# Mutations in a minibinder against a Bacteroidota response regulatory domain-containing protein

The target was a response regulatory domain-containing protein from Bacteroidota.

Target sequence: MKTHTITQIDILIMEDNIFYNNLIAKTIHNFQQKPEIKNRFNLNVNQYTNPDECLKKAKEYNNQNIISIAFVDYYLGDGINGKHLVNLLVERNKNIKIVLMSQSEKVIEKTNVPMSESNRFVKILKHEYTPDICCTIIENYISNL

Starting minibinder sequence: MSEEAKEYLATLSPEDAEAAEFILRSLSRMKGGDEEKTDRFVEILKKYSPETIKNLARNTKSN

Structure prediction before any mutation:
Amino acid sequence: MKTHTITQIDILIMEDNIFYNNLIAKTIHNFQQKPEIKNRFNLNVNQYTNPDECLKKAKEYNNQNIISIAFVDYYLGDGINGKHLVNLLVERNKNIKIVLMSQSEKVIEKTNVPMSESNRFVKILKHEYTPDICCTIIENYISNL
Amino acid sequence: MSEEAKEYLATLSPEDAEAAEFILRSLSRMKGGDEEKTDRFVEILKKYSPETIKNLARNTKSN
Repeated sequence: MKTHTITQIDILIMEDNIFYNNLIAKTIHNFQQKPEIKNRFNLNVNQYTNPDECLKKAKEYNNQNIISIAFVDYYLGDGINGKHLVNLLVERNKNIKIVLMSQSEKVIEKTNVPMSESNRFVKILKHEYTPDICCTIIENYISNL
Repeated sequence: MSEEAKEYLATLSPEDAEAAEFILRSLSRMKGGDEEKTDRFVEILKKYSPETIKNLARNTKSN
């Protein structure tokens, strides 16, 4: 059997707008179909529109370090319930990249991410090409494995 | 690469330009190298701080 090892990359999407959530997931699935990706990686997309369901699933990860990248609506990450979700994800997934998505340009212009968190967290703007930026982040992640 | 993208990259330090160019080239590959969309990507990247752009290109384990 030749080199058929496929690296599993688990991706979480927490976005309450189902249309936008599906657009991100579809763009990631299309990205995975590129020969240079599908022959080496399987991108497992875990979609949630309900933060309570997402939090319940995150609790099940129990020291497993399963999720590699999480795309989370910014207001969920800044609120009490969203902060709990993000903290749990970071606690349970040592090498996770947290991507906070916001419609607010003001949020994006901030540079006040503490140095200890700067390589785990990034804030991006939600617009028509955000799904492609998500794929760029994934591409960079897998290029550095 | 469009002239606008070249001008943008020239305003950055070598480290910042490397990160920004990586993002721009990745986006261009996903959209078939459309020059008009590349200018839109530059507009988008200009809204981010250089630190954010480097973070977009950074893996948490790459050190």

All structures and effects on binding described here were predicted by computation, not measured.

Trial 1. F22Y was predicted to be tolerated, with little change from the starting design. Binder Phe22, in helix 2, lay against target Asn140, and tyrosine did the same, its hydroxyl finding no hydrogen-bond partner on the target. Binder Ile23 and Thr60 lost some contacts. The mutation was not kept.

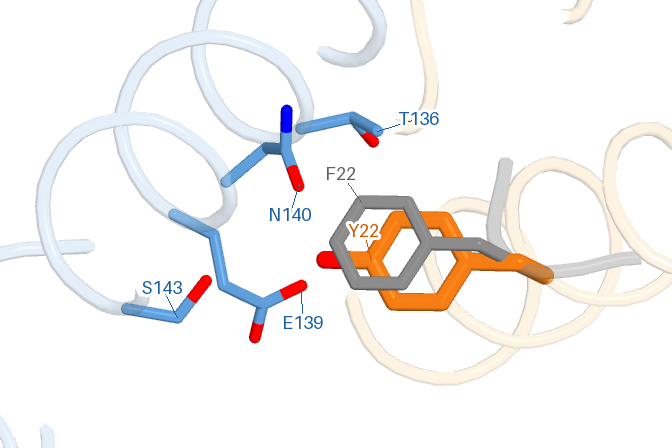
F22Y beside target Thr136, Glu139 and Asn140, with the old side chain in gray, the new one in orange and target residues in blue. Here and below, any dashes link polar atoms that lie close in one sampled model; the discussion ignores those that don't recur across predictions.

Trial 2. Together, R29M, K37L, K47N and E51Q were predicted to be severely damaging and were discarded. No reliable binding arrangement emerged. Binder Arg29 and Lys47 had formed salt bridges with target Glu139 and Glu105, respectively, while binder Lys37 rested on target Tyr129 and binder Glu51 had no consistent partner. Removing the positive charges opposite the glutamates was a plausible cause, but no mutation could be singled out.

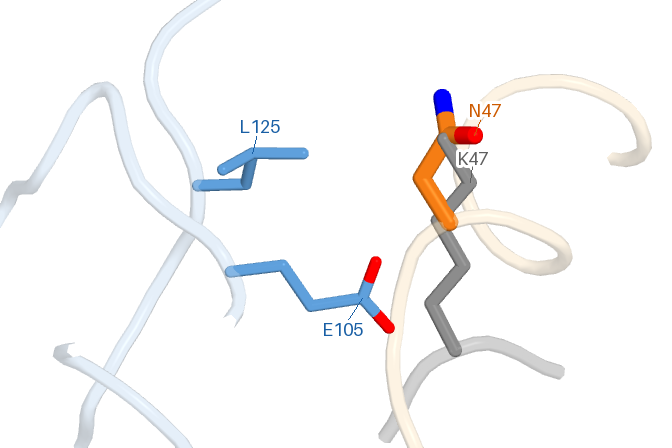
K47N with target Glu105 and Leu125.

Trial 3. S2T was predicted to boost binding, and the variant became the best design so far. Neither serine nor threonine at this N-terminal loop position made lasting contact with the target. Elsewhere, binder Ile23 parted from target Thr136, and binder Thr60 from target Arg120. The contacts did not explain the gain.

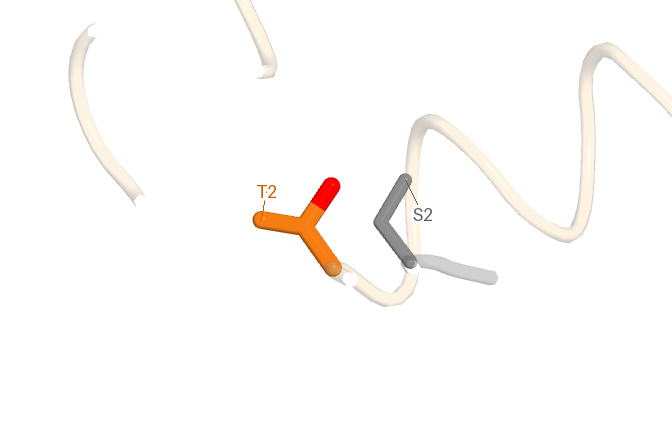
S2T, with no target residue close enough to be drawn.

Trial 4. I44D was predicted to diminish binding sharply and was dropped. Binder Ile44, in helix 3, had packed against the rings of target His127 and Tyr129, whereas aspartate reached only His127. The binder shifted, and although its Asn59 gained hydrogen bonds, its Ser26 lost those to target Thr136 and Glu139. A short, charged side chain probably made a poor substitute for a hydrophobic one against these rings.

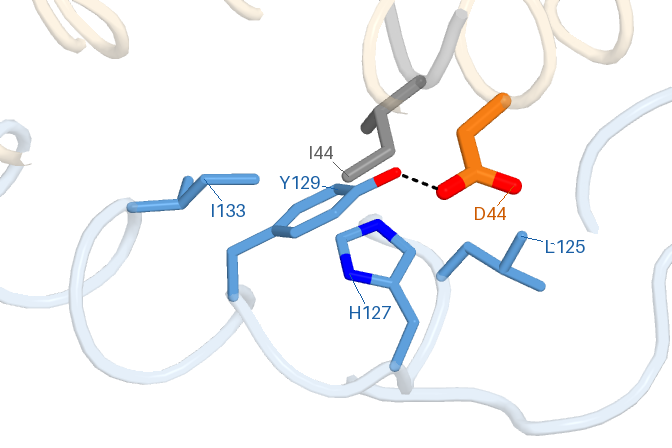
I44D among target Leu125, His127, Tyr129 and Ile133.

Trial 5. The combination of S26A, F41I, I44M and L56Y was predicted to be highly damaging and was not retained. The binder could not be placed with confidence. Alanine lacked the hydroxyl through which binder Ser26 bonded to target Thr136 and Glu139. The other mutations reshaped hydrophobic contacts: binder Phe41 and Ile44 against target Tyr129, and binder Leu56 against target Val122 and Ile137. Their separate effects remained unknown.

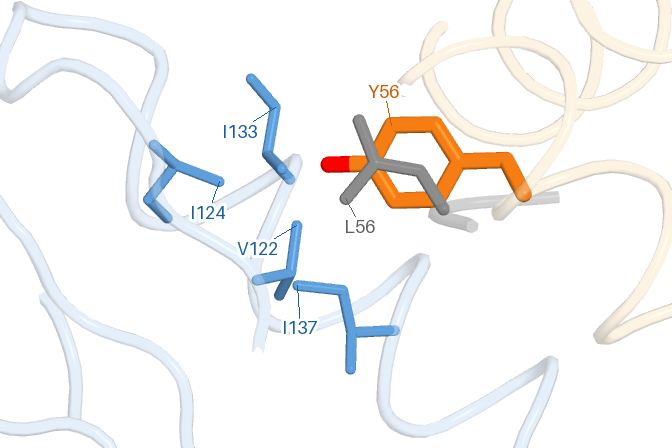
L56Y laid onto the earlier design's pose, with target Val122, Ile124, Ile133 and Ile137.

Trial 6. N59Q was predicted to diminish binding greatly, so asparagine stayed. In the best design so far, binder Asn59, in the C-terminal loop, only grazed target Asn140. Glutamine carries the same amide on a longer side chain, yet the variant yielded no dependable complex. So marginal a contact did not account for the loss.

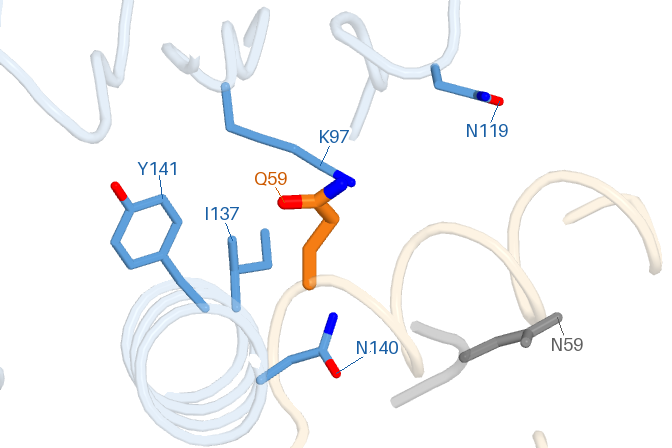
N59Q laid onto the earlier design's pose, near target Lys97, Asn140 and Tyr141.

Trial 7. Y48F was predicted to be severely damaging and was set aside, with no convincing binding arrangement. Binder Tyr48, in the loop after helix 3, had nestled against target Ile108, Ile124 and Leu125 and hydrogen-bonded to the Leu125 backbone. Phenylalanine retains the ring but lacks the hydroxyl, suggesting that this polar anchor mattered in an otherwise hydrophobic site.

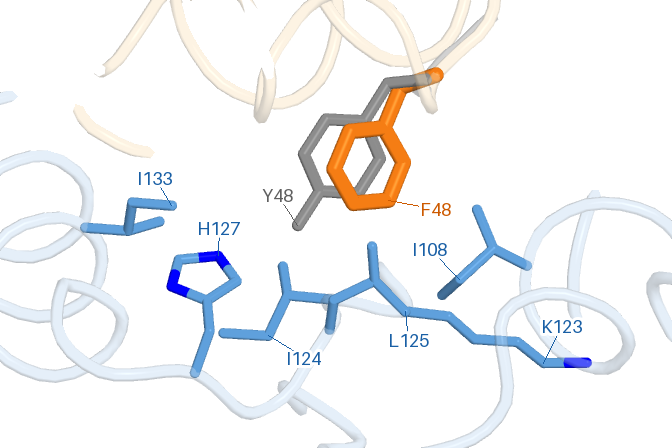
Y48F laid onto the earlier design's pose, with target Ile108, Ile124 and Leu125.

Trial 8. L27V was predicted to diminish binding and was not kept. Binder Leu27, in helix 2, had packed against target Asp132 and Ile133, but the shorter valine touched target Tyr129 instead. The binder moved, bringing its Arg29 near the like charge of target Lys34 and breaking the hydrogen bond between binder Ser26 and target Glu139. Leucine's nonpolar reach toward target Ile133 probably helped seat the helix.

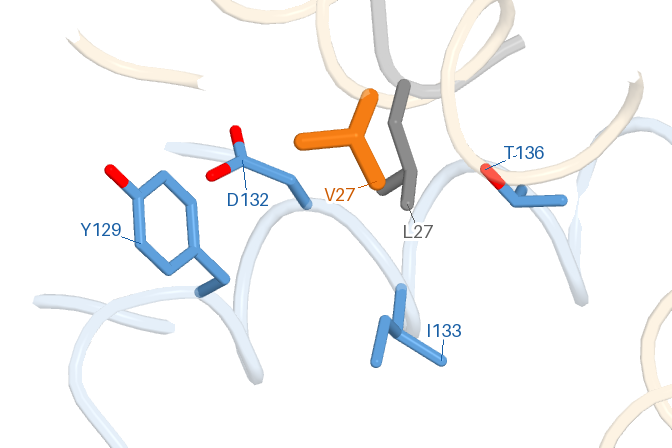
L27V with target Tyr129, Asp132, Ile133 and Thr136.

Trial 9. R29H was predicted to be strongly damaging and was rejected. Binder Arg29 had extended from helix 2 to form a salt bridge with target Glu139, and with histidine the binder's position became uncertain. Histidine is shorter and mostly uncharged at neutral pH, so it was probably unable to sustain that pairing.

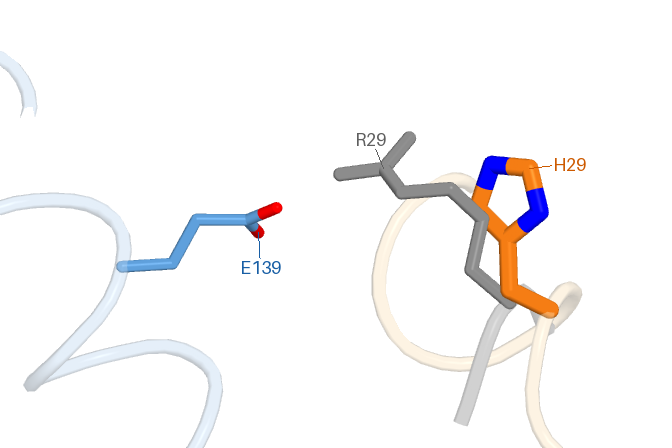
R29H laid onto the earlier design's pose, opposite target Glu139.

Trial 10. F22L, R29Y, L56E and N59Q were jointly predicted to diminish binding severely, and none was retained. No trustworthy complex was obtained. The set removed binder Arg29's charge opposite target Glu139 and put a carboxylate where binder Leu56 had met the hydrophobic target residues Val122 and Ile137. Binder Phe22 and Asn59 had little or no target contact by then. N59Q alone had already produced a large predicted loss, so the other mutations could not be judged.

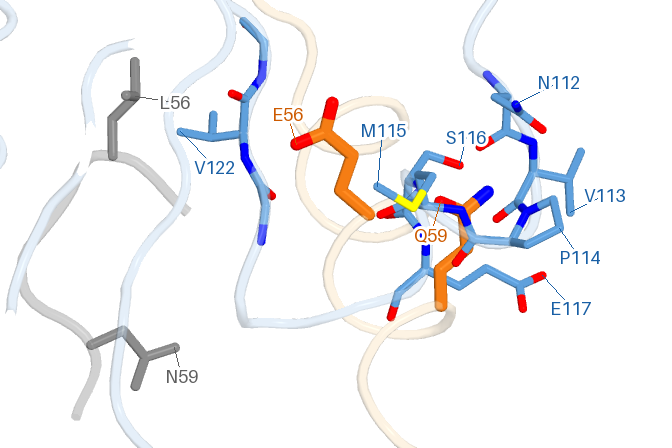
L56E and N59Q laid onto the earlier design's pose, with target residues including Met115, Phe121 and Val122.

Trial 11. T2S, T52S, N55E and S62R were predicted to be very damaging as a group and were discarded. Binder Asn55, in helix 4, had hydrogen-bonded to target Lys97 and the backbone of target Phe121, and had packed against target Val122. Binder Thr52 had brushed target Val122 and Lys123, while binder positions 2 and 62 had no stable contacts. The binder shifted, none of the new residues engaged the target consistently, and binder Ser26 lost its hydrogen bonds. Disruption around binder position 55 may have contributed, but the group also reversed the earlier S2T.

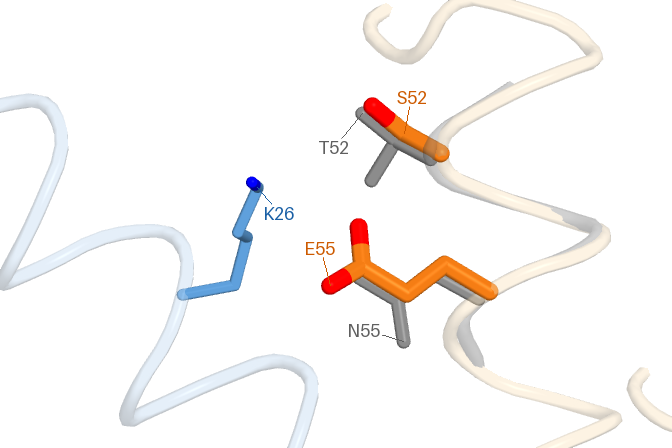
N55E and T52S, with the old binder laid onto the new pose and target Lys26 drawn.

Trial 12. M30F was predicted to diminish binding drastically and was not adopted. Binder Met30, in helix 2, had fitted against target Phe31, Asp132 and Cys135. With phenylalanine, no reliable placement was found. A bulky, rigid ring may have been unable to follow a surface that accommodated the slender, flexible methionine.

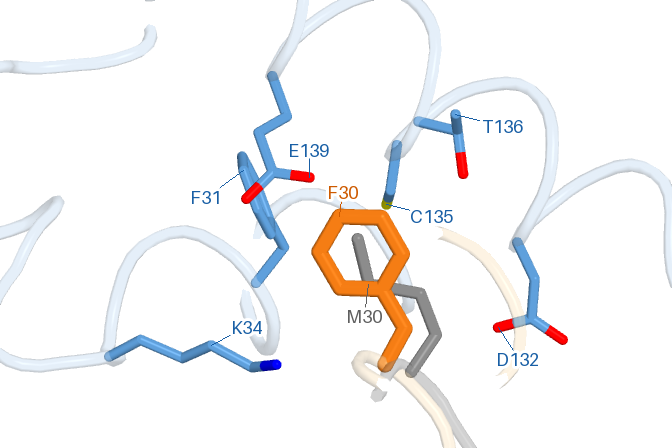
M30F among target Phe31, Asp132, Cys135 and Thr136.

Trial 13. E4K, R40K, I53L and L56I together were predicted to be advantageous, and all were carried into the best design so far. In helix 4, binder Ile56 packed against target Ile124, where leucine had met target Val122 and Ile137, so the contact stayed hydrophobic. Binder Arg40 had formed a salt bridge with target Glu128 and leaned on target Tyr129, whereas lysine only skimmed Tyr129. Binder positions 4 and 53 had no regular target contact before or after. Binder Phe22 gained a contact with target Thr136, while binder Met30, Lys31 and Lys37 lost some packing. The gain could not be assigned to any one mutation.

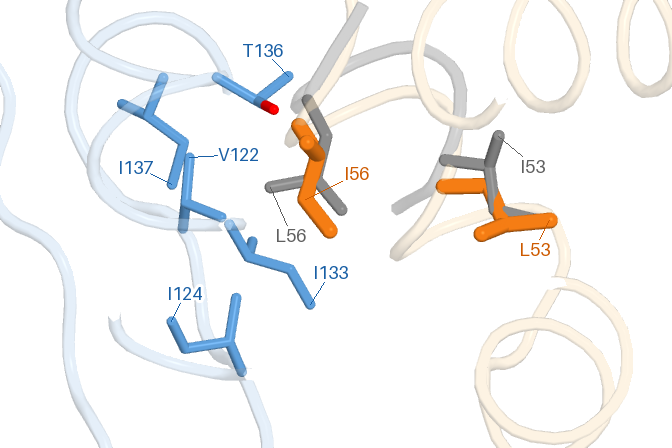
L56I and I53L with target Val122, Ile124, Ile133 and Ile137.

Trial 14. M30L was predicted to be damaging, and methionine was retained. Binder Met30 now lay against target Asp132, Cys135 and Thr136. Leucine kept Asp132 and Cys135 and reached target Phe31, but both it and binder Phe22 lost touch with target Thr136. Taken with M30F, this suggested that the site favored an unbranched, flexible side chain and that hydrophobicity alone was insufficient.

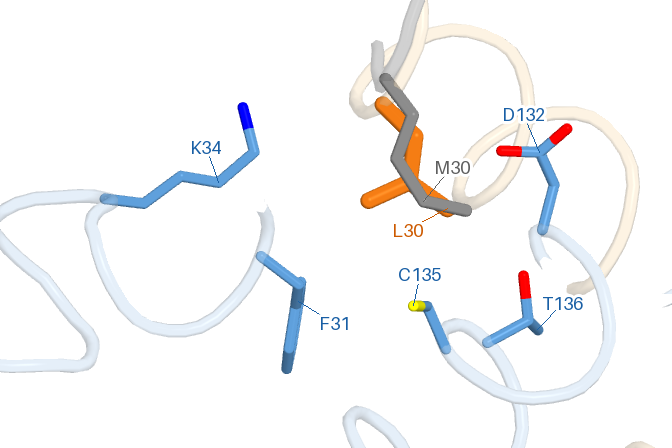
M30L with target Phe31, Asp132, Cys135 and Thr136.

Trial 15. A large loss of binding was predicted for I44E, which was rejected. Like isoleucine, binder Glu44 packed against target His127 and Tyr129, and it added a hydrogen bond to His127. Binder Lys40 gained packing against target Tyr129, while binder Lys31 lost it. Since aspartate had also fared poorly, the cost of partly burying a negative charge here probably outweighed the new bond.

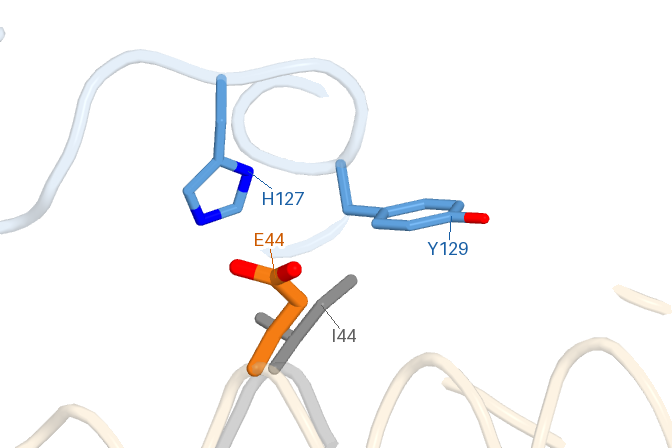
I44E against target His127 and Tyr129.

Trial 16. R29Y on its own was predicted to diminish binding and was not carried forward. Binder Tyr29 packed against target Lys34 and hydrogen-bonded to target Glu36, but the arginine's salt bridge to target Glu139 was gone. These new contacts may explain why tyrosine fared less badly than histidine, although they apparently could not replace the charge pair.

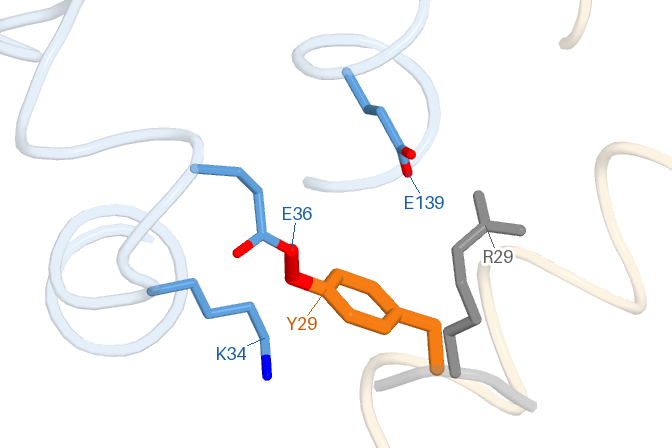
R29Y with target Lys34, Glu36 and Glu139.

Trial 17. A57L was predicted to boost binding and was incorporated into the best design so far. Binder Ala57, at the end of helix 4, had scarcely reached target Asn140. Leucine packed against that residue, and its backbone formed a hydrogen bond to it. Binder Thr52 also gained a hydrogen bond to target Asn112, and binder Arg58 settled against target Ser118 and Asn119. The larger side chain probably filled spare room and steadied this end of the binder.

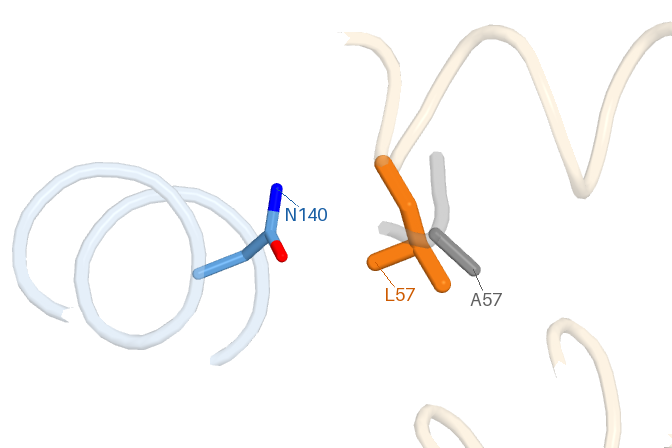
A57L beside target Asn140.

Trial 18. L27K was predicted to be highly damaging and was discarded. Binder Lys27 touched target Tyr129 and Asp132, but formed no salt bridge with the aspartate and lost leucine's contact with target Ile133. Binder Phe41, Tyr48 and Ile56 picked up contacts with target Ile133, while binder Phe22, Ile23 and Met30 lost packing in helix 2. As with valine, the result suggested a need for a nonpolar side chain that reached target Ile133.

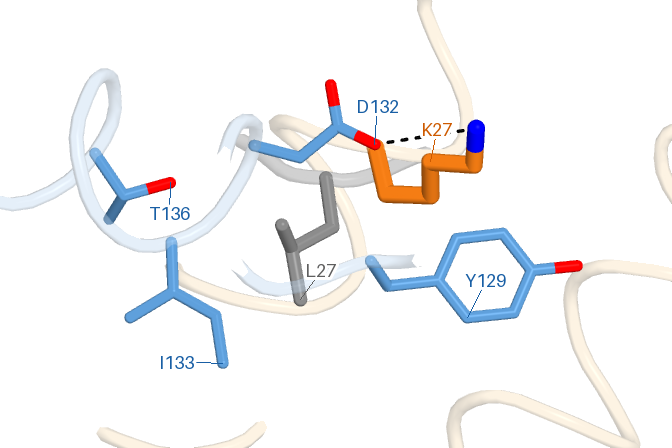
L27K with target Tyr129, Asp132, Ile133 and Thr136.

The best design overall came from trial 17 and carried S2T, E4K, R40K, I53L, L56I and A57L. It was predicted to bind far better than the starting design, with a confidently modelled interface.

Final sequence: MTEKAKEYLATLSPEDAEAAEFILRSLSRMKGGDEEKTDKFVEILKKYSPETLKNILRNTKSN

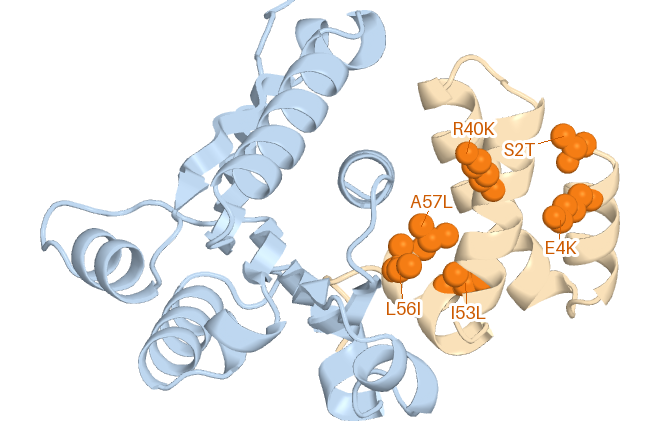
The final complex, with the target in pale blue, the binder in pale orange and side chains differing from the start as orange spheres.

For this target, the predictions favored closely fitted hydrophobic side chains supported by specific polar contacts. In binder helix 2, they favored Leu27 against target Ile133, a flexible Met30 against target Phe31 and Cys135, and a positively charged Arg29 opposite target Glu139. Further along the binder, they favored nonpolar Ile44 against target His127 and Tyr129, Tyr48 with its hydroxyl available to the target Leu125 backbone, and Leu57 in place of alanine beside target Asn140.

Other binder contacts in the final model were never tested in isolation. They included Ser26 hydrogen-bonded to target Thr136 and Glu139, Lys31 and Lys47 paired with target Asp132 and Glu105, Phe41 on target Tyr129, Asn55 at target Lys97, and Ile56 against target Ile124 and Ile137.

The predictions argued against a shorter or charged binder residue at position 27, a branched or aromatic one at 30, an acid at 44, and loss of the charge at 29 or the hydroxyl at 48. They also favored threonine over serine at binder position 2 and asparagine over glutamine at 59, for reasons the contacts did not reveal.